# Side-chain swaps in a minibinder against an Mrr domain protein

The target was the restriction endonuclease type IV Mrr domain-containing protein from Verrucomicrobiota.

Target sequence: MAEFGFRRSRRAPTKRPVSRGETESHARLKTLALAWARANGFALAACEVRVPRSGFRADVAALESAGEGRVAVFECKQSRADLLKDAHDETHTRTAVAALDGRRAALEAMLTVHRPECRTGDALWPEFDTCDFSGVEHRTYARVRRELATLQRRVREGTKFSRMTRYRCADFLWLVVEPDIFAVADVPASWGLLVRADDTLVVRRPAERLEAAPAQRAALRRCLERVVARAEGRESALVAEDGADFDEFDFG

Starting binder sequence: DDDDDDDDEEEEEEQEELKKFFKKLFKRLRKAAKTASADGLEEMLKKITKSIFEMFKNIDNDDIQDLLAKLFMKLMKTFKKIIKKKQ

In silico complex, binder last:
């Protein structure tokens, strides 16, 4: 039994234009998320906000107007396909890592048997010795090591949702979806689920509170204030030059 | 499309051949365990290991490589148990 979570959104006017290439359904979900955030105490809210130092662009980001200045980020999905693809890709990668790690272990066990000069320890128990295989010329071993390193890096980076959670970029992470396309079981760990019902959003799973780093809150606040000021003010010469100053770039 | 069907049948055949190969290796190990010294078994392990290591160079199929790795690790564990009992 979930405790009191967030209140249902109130009807509030929103004026965000539909971005190029965006469906009407996705734009509608963003509008509802914006309204819901404002109705639930996150008064400083905007669409299409870059999350600093993350490579992410949030569909909606919002900052609590009182208290600790907590941050909520909303991702709007009109389709199961993107979520299922992300989950499938992560599982596939973890399975490949396990298989490649097994092959690496077998090849290295073979090397310890017929190339004992690679052993670099003198421990009483041989299984605790370290081994240096860096000079081994075996094309299959080299490929396995290279691919394993590549896939292990992908696991560390994770899916978009896992990375957003791991960065501690927000105190609350919400999925905002059309009805009947997501089950609660499909929602990533820690994320909340808001489902459209007519012109409002209903909480189907409350977001778990993740404590955002204070520096991330401050950086996101600056980005939000810039975006809100540009969107609510009239267009100006400064906006024409580059109103979204110093957007974050993807990490390599 | 036809390549996908042929690959599945060929892979199953290769897996069965690999399992048969290891059955023979385990049988040889059981026979050697009765009469060979620990040093003799270590030499046998070295020869088998070198042969299997070279097999990895000639196998491009990831599933076959995975099976080979699993079978080798079972063989290695068995060898080490028997060698320790003789020391």
């Amino acid at each position: 039994m979930a405790e009191f979570g967030f209140r249902r959104s109130r009807r509030a006017p929103t004026k965000r234009p539909v971005s190029r290439g965006e469906t009407e359904s996705h734009a509608r979900l963003k509008t509802l998320a914006l309204a819901w955030a404002r109705a639930n105490g996150f008064a400083l809210a905007a669409c299409e906000v870059r999350v600093p130092r993350s490579g992410f662009r949030a569909d909606v980001a919002a900052l609590e107007s009182a208290g600790e200045g907590r941050v909520a980020v909303f991702e709007c999905k009109q389709s199961r396909a993107d979520l299922l693809k992300d989950a499938h890709d992560e599982t596939h990668t973890r399975t490949a890592v396990a298989a490649l790690d097994g092959r690496r272990a077998a090849l290295e066990a073979m090397l310890t048997v017929h190339r004992p000069e690679c052993r670099t320890g003198d421990a009483l128990w041989p299984e605790f010795d370290t081994c240096d295989f860096s000079g081994v010329e075996h094309r299959t071993y080299a490929r396995v090591r290279r691919e394993l390193a590549t896939l292990q890096r992908r696991v560390r980076e994770g899916t978009k949702f896992s990375r957003m959670t791991r960065y501690r970029c927000a105190d609350f992470l919400w999925l905002v979806v059309e009805p009947d396309i997501f089950a609660v079981a499909d929602v990533p760990a820690s994320w909340g689920l808001l489902v459209r019902a007519d012109d409002t959003l209903v909480v189907r799973r409350p977001a778990e509170r993740l404590e955002a780093a204070p520096a991330q809150r401050a950086a996101l606040r600056r980005c939000l204030e810039r975006v809100v000021a540009r969107a609510e003010g009239r267009e100006s010469a400064l906006v024409a030059e580059d109103g979204a100053d110093f957007d974050e770039f993807d990490f390599g | 499309d036809d390549d996908d069907d042929d690959d599945d049948e060929e892979e199953e055949e290769e897996q069965e051949e690999l399992k048969k190969f290891f059955k023979k290796l385990f049988k040889r190990l059981r026979k050697a365990a009765k009469t060979a010294s620990a040093d003799g078994l270590e030499e046998m392990l070295k020869k088998i290991t070198k042969s299997i290591f070279e097999m990895f160079k000639n196998i491009d199929n990831d599933d076959i490589q995975d099976l080979l790795a699993k079978l080798f690790m079972k063989l290695m564990k068995t060898f080490k148990k028997i060698i320790k009992k003789k020391q």

Every structure and binding effect described here was computed, and none was measured.

## Step 1: F53M

The starting binder was the first template, the design to beat. Its F53, on helix 2, packed against target L107, M110, L111, H114 and H138, with a backbone hydrogen bond to H138. Variant F53M had lower predicted affinity and was dropped. It could not be placed reliably on the target, suggesting that flexible methionine was a poor substitute for a broad ring.

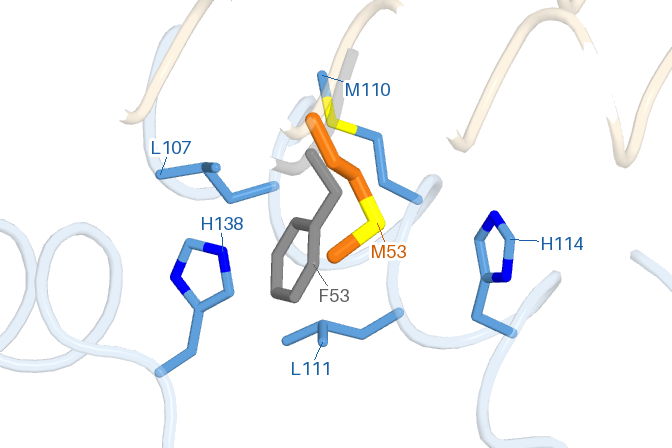
F53M near target L107, M110, L111, H114 and H138, with the old side chain gray, the new one orange and target residues blue. Here and below, any dashes link polar atoms that lie close in one sampled model; some don't hold up in repeat predictions, and the text doesn't count them.

## Step 2: D60E and D66N

Binder loop residue D60 grazed target R139, while D66 on helix 3 lay against target R103 and formed a salt bridge with it. The binder bearing D60E and D66N was predicted to perform like the template, which stayed. E60 held no lasting contact, N66 hydrogen-bonded to R103, and binder F56 stopped packing against target T140. The neutral hydrogen bond may have stood in for the salt bridge.

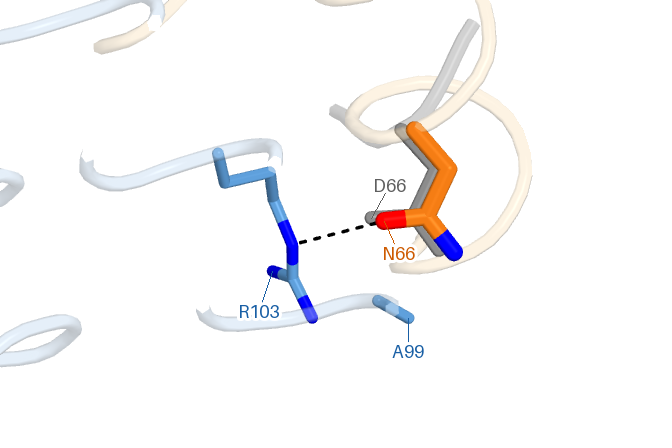
D66N beside target A99 and R103.

## Step 3: S51Q

Binder S51, on helix 2, had no consistent partner on the target. In a word, the prediction for S51Q was neutral, and serine stayed. Q51 found no partner either, which may explain the tolerance, although the pose shifted and binder D66 lost its packing against target R103.

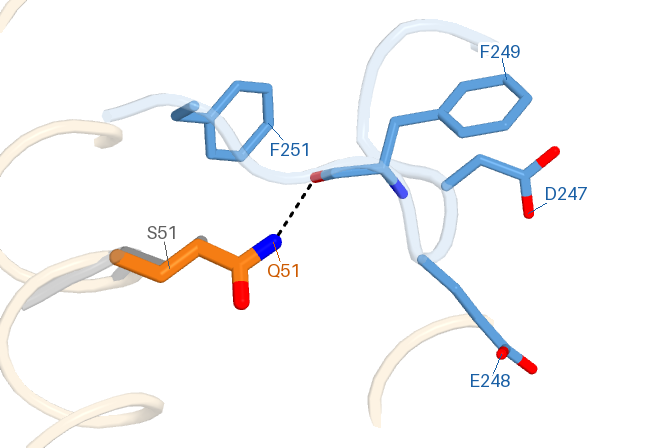
S51Q with target D247, E248, F249 and F251, the old binder overlaid on the new pose.

## Step 4: I52T

Binder I52, on helix 2, rested against target M110. Per the model, I52T probably impaired recognition, and it was discarded. T52 still touched M110, and binder F56 gained contact with target R103. The smaller, more polar threonine presumably covered the greasy methionine less well.

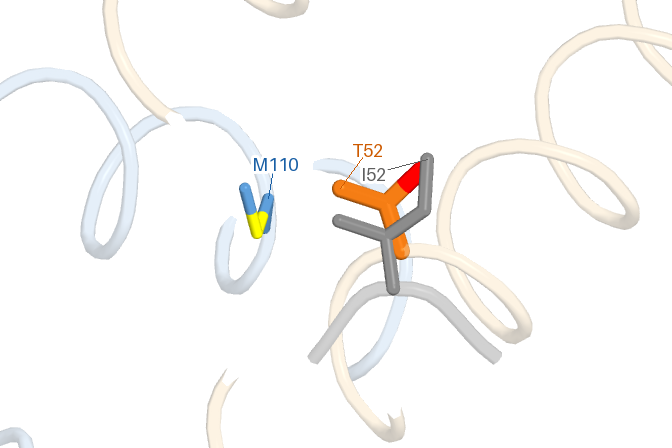
I52T beside target M110.

## Step 5: K46R and F72H

Binder K46 on helix 2 touched target V113, and F72 on helix 3 touched target M110. With K46R and F72H, predicted affinity was far lower than the template's, and neither was kept. No dependable pose emerged. A polar histidine beside M110 was a plausible cause, but neither swap was tested alone.

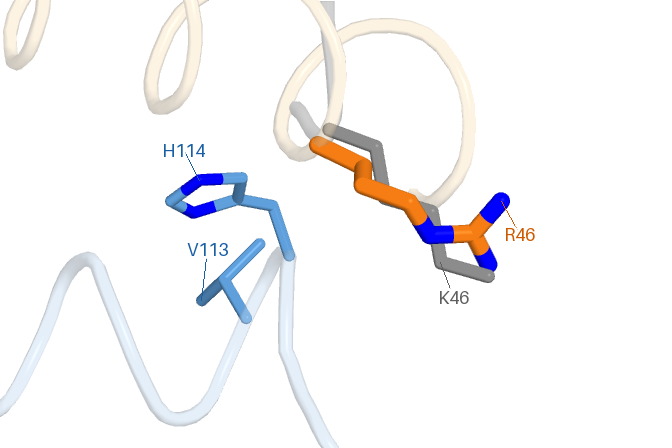
K46R near target V113 and H114, the variant overlaid on the earlier pose.

## Step 6: M73I

Binder M73, on helix 3, lay across target A106 and A109. The binder bearing M73I underperformed the template in the prediction, so methionine stayed. Its placement was uncertain. Isoleucine branches close to the backbone and may have fitted this shallow alanine surface awkwardly.

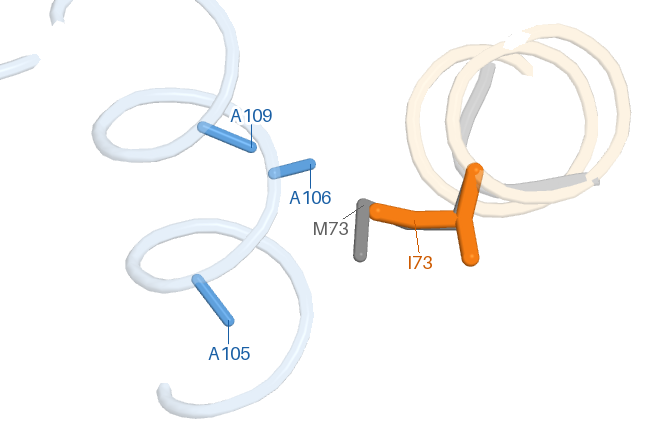
M73I near target A105, A106 and A109.

## Step 7: F72D and M73L

Together, binder F72 and M73 covered target M110, A106 and A109. In brief, the computed verdict on F72D with M73L was far worse, and both were dropped. The model found no convincing arrangement. Burying a carboxylate against M110 would be costly, although the leucine may have contributed too.

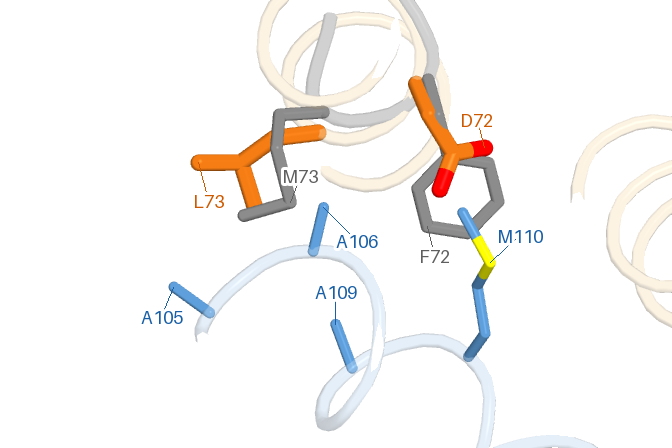
F72D and M73L near target A105, A106, A109 and M110, the variant overlaid on the earlier pose.

## Step 8: Q65R

Binder Q65, on helix 3, hydrogen-bonded to target R103 and R143 and leaned on R103. According to the model, Q65R probably impaired recognition severely, and it was rejected. No trustworthy pose remained, likely because the swap put a positive charge between two arginines and removed their hydrogen-bond acceptor.

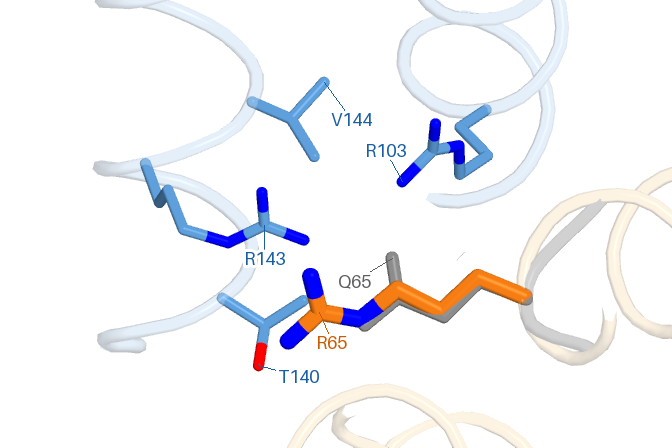
Q65R near target R103, T140, R143 and V144, the variant overlaid on the earlier pose.

## Step 9: I52M

This swap again replaced binder I52, a partner of target M110. Variant I52M had predicted affinity similar to the template's and was not adopted. M52 kept the M110 contact, while binder K46 lost target V113. Taken with I52T, this suggested that nonpolar bulk mattered more here than exact shape.

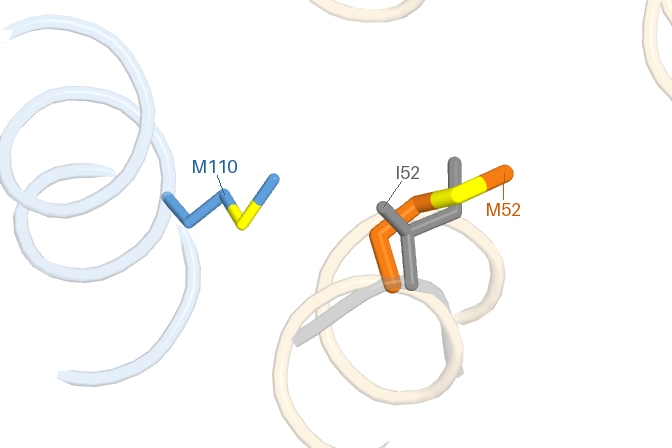
I52M beside target M110, the old binder overlaid on the new pose.

## Step 10: D66F

Binder D66 paired its negative charge with target R103. The binder bearing D66F was predicted to fall far short of the template, so aspartate stayed. The variant could not be positioned with confidence. Unlike the asparagine tolerated earlier, phenylalanine offered R103 no oxygen to hydrogen-bond with, which probably explained the difference.

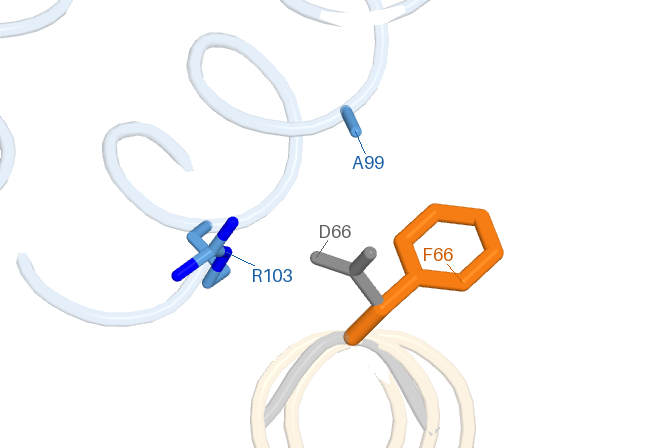
D66F near target A99 and R103, the variant overlaid on the earlier pose.

## Step 11: K57D

Binder K57, on helix 2, touched target H138 and made a backbone hydrogen bond to target R139. Summed up in a word, the prediction for K57D was better, and this became the template. D57 still touched H138 and hydrogen-bonded to it and to target T140, including the T140 backbone. Binder F56 also reached target R103. A short acceptor likely suited these donors, and a negative charge the arginine-rich surroundings.

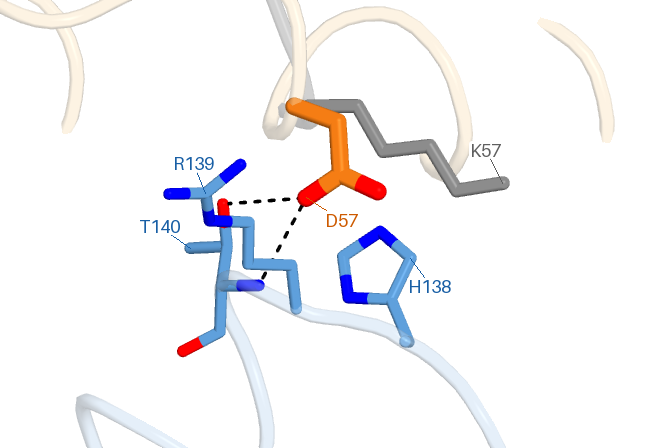
K57D beside target H138, R139 and T140.

## Step 12: E14N

Binder E14, on helix 1, made no persistent target contact. Per the model, E14N probably left recognition intact, and the template was unchanged. N14 was equally unengaged, consistent with a position outside the interface.

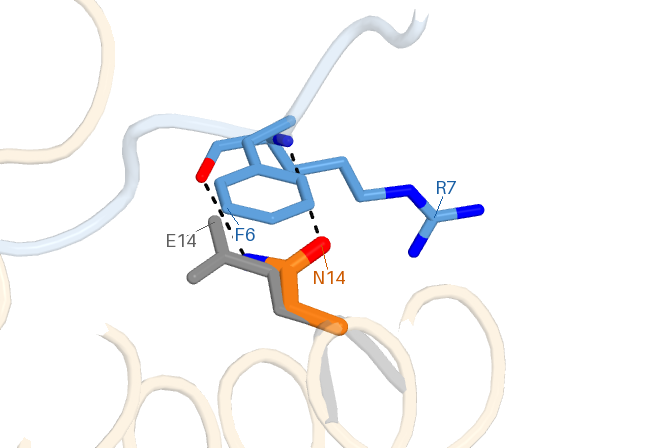
E14N with target F6 and R7, the old binder overlaid on the new pose.

## Step 13: Q87L

Q87, at the binder's C-terminus, had no regular contact with the target. Variant Q87L matched the template in predicted affinity and was left behind. Leucine also went unpartnered, apparently too distant for its hydrophobicity to matter.

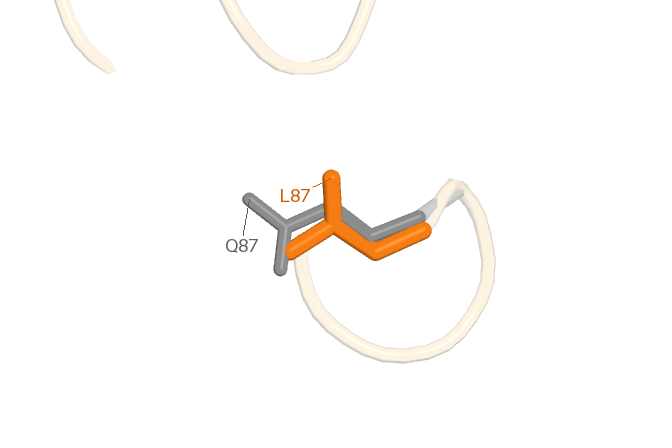
Q87L, with no target residue near enough to draw.

## Step 14: F72Y

The ring of binder F72 sat against target M110. The binder bearing F72Y outperformed the template in the prediction and replaced it. Y72 retained M110, binder T49 gained target H114, and binder M76 lost target V113. Keeping the ring likely preserved the packing, but the hydroxyl showed no hydrogen bond to the target, and the contacts did not clearly explain the gain.

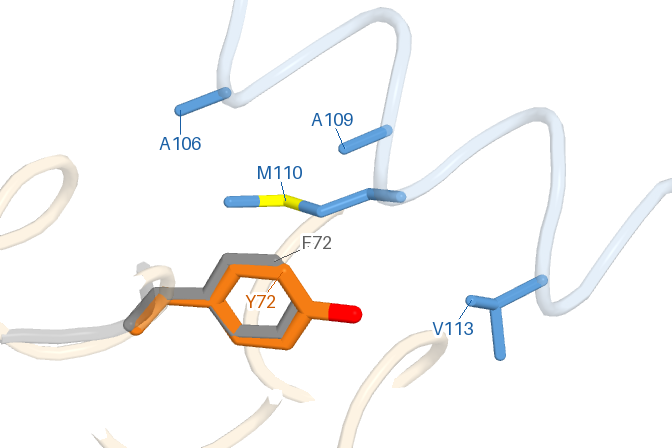
F72Y near target A106, A109, M110 and V113.

## Step 15: M73Y

Binder M73 still spanned target A106 and A109. The one-word forecast for M73Y was neutral, so methionine remained. Y73 packed against target A105 and A106 and hydrogen-bonded to their backbone, perhaps offsetting the loss of A109. Like methionine, tyrosine lacks isoleucine's early branch, which may have helped it fit.

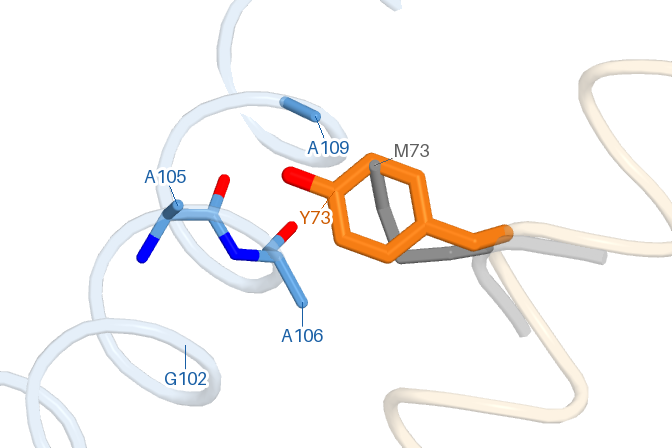
M73Y near target G102, A105, A106 and A109.

## Step 16: L45F and T49S

On binder helix 2, L45 touched target V113, and T49 touched target M110, V113 and H114. By the model's account, L45F with T49S probably enhanced recognition, and both entered the template. F45 kept V113, S49 kept M110 and V113 but lost H114, and binder Y72 gained target A109. A larger residue one turn from a smaller one may have seated the helices more snugly, though neither swap could be credited alone.

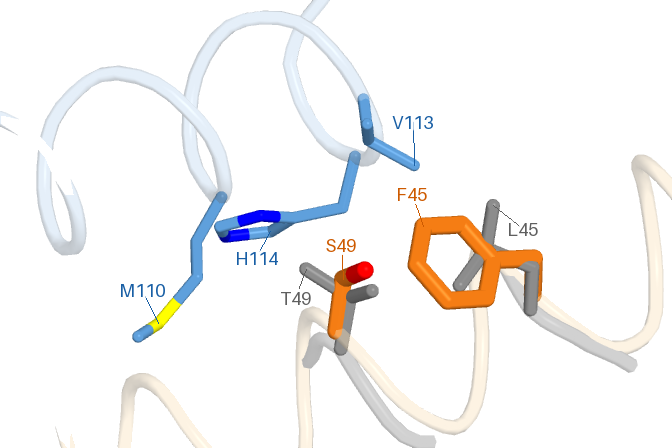
L45F and T49S near target M110, V113 and H114.

## Step 17: F53L

Binder F53 still nestled among target L107, M110, L111, H114 and H138. Variant F53L had far lower predicted affinity than the template and was discarded. L53 kept M110, L111 and H138, including the backbone hydrogen bond, but lost L107 and H114. Binder D57 also ceased packing against target R139. Leucine, like methionine, seemed unable to fill the ring's space.

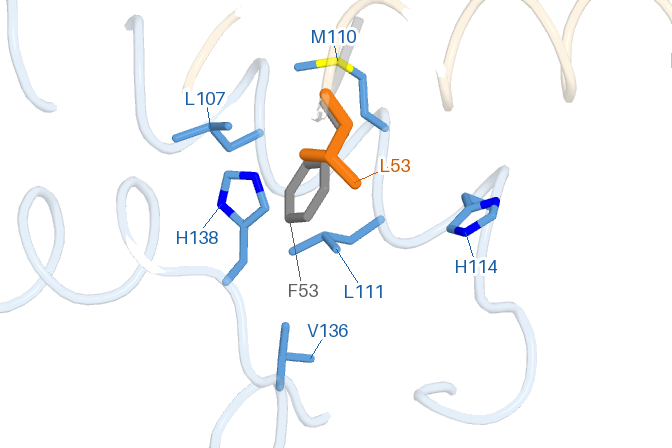
F53L among target L107, M110, L111, H114, V136 and H138.

## The design with L45F, T49S, K57D and F72Y

The best design carried these four swaps. It was predicted to be far better than the start, with a confidently modelled interface.

Final binder sequence: DDDDDDDDEEEEEEQEELKKFFKKLFKRLRKAAKTASADGLEEMFKKISKSIFEMFDNIDNDDIQDLLAKLYMKLMKTFKKIIKKKQ

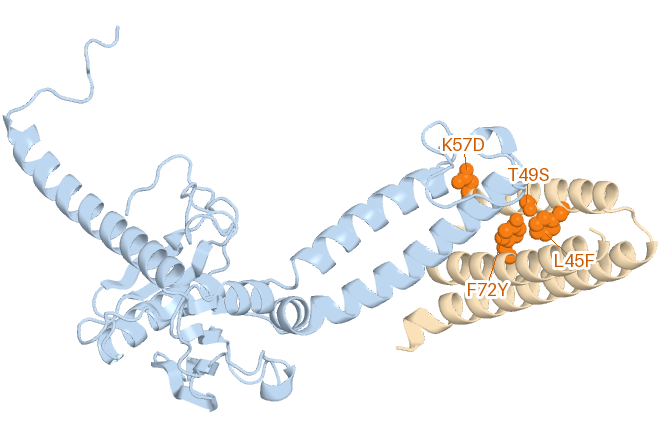
The final complex, with the target pale blue, the binder pale orange and side chains that differ from the start as orange spheres.

The predictions favored nonpolar cover for the target helix bearing L107, M110 and V113. On the binder, that meant phenylalanine at 53, isoleucine or methionine at 52, tyrosine at 72, methionine or tyrosine at 73, and F45 paired with S49. Binder F56 also packed there but was never varied.

Around target R103, R143 and H138 to T140, the predictions favored acids and hydrogen-bond acceptors: binder D57, Q65 and D66, alongside the untested D62. Asparagine at 66 was tolerated in company with D60E.

They argued against replacing the ring at binder position 53 with an aliphatic chain, and against a small polar residue at 52, early branching at 73, a positive charge at 65 or a nonpolar ring at 66. Histidine and aspartate at 72 also looked unfavorable, though each was seen only in a paired swap.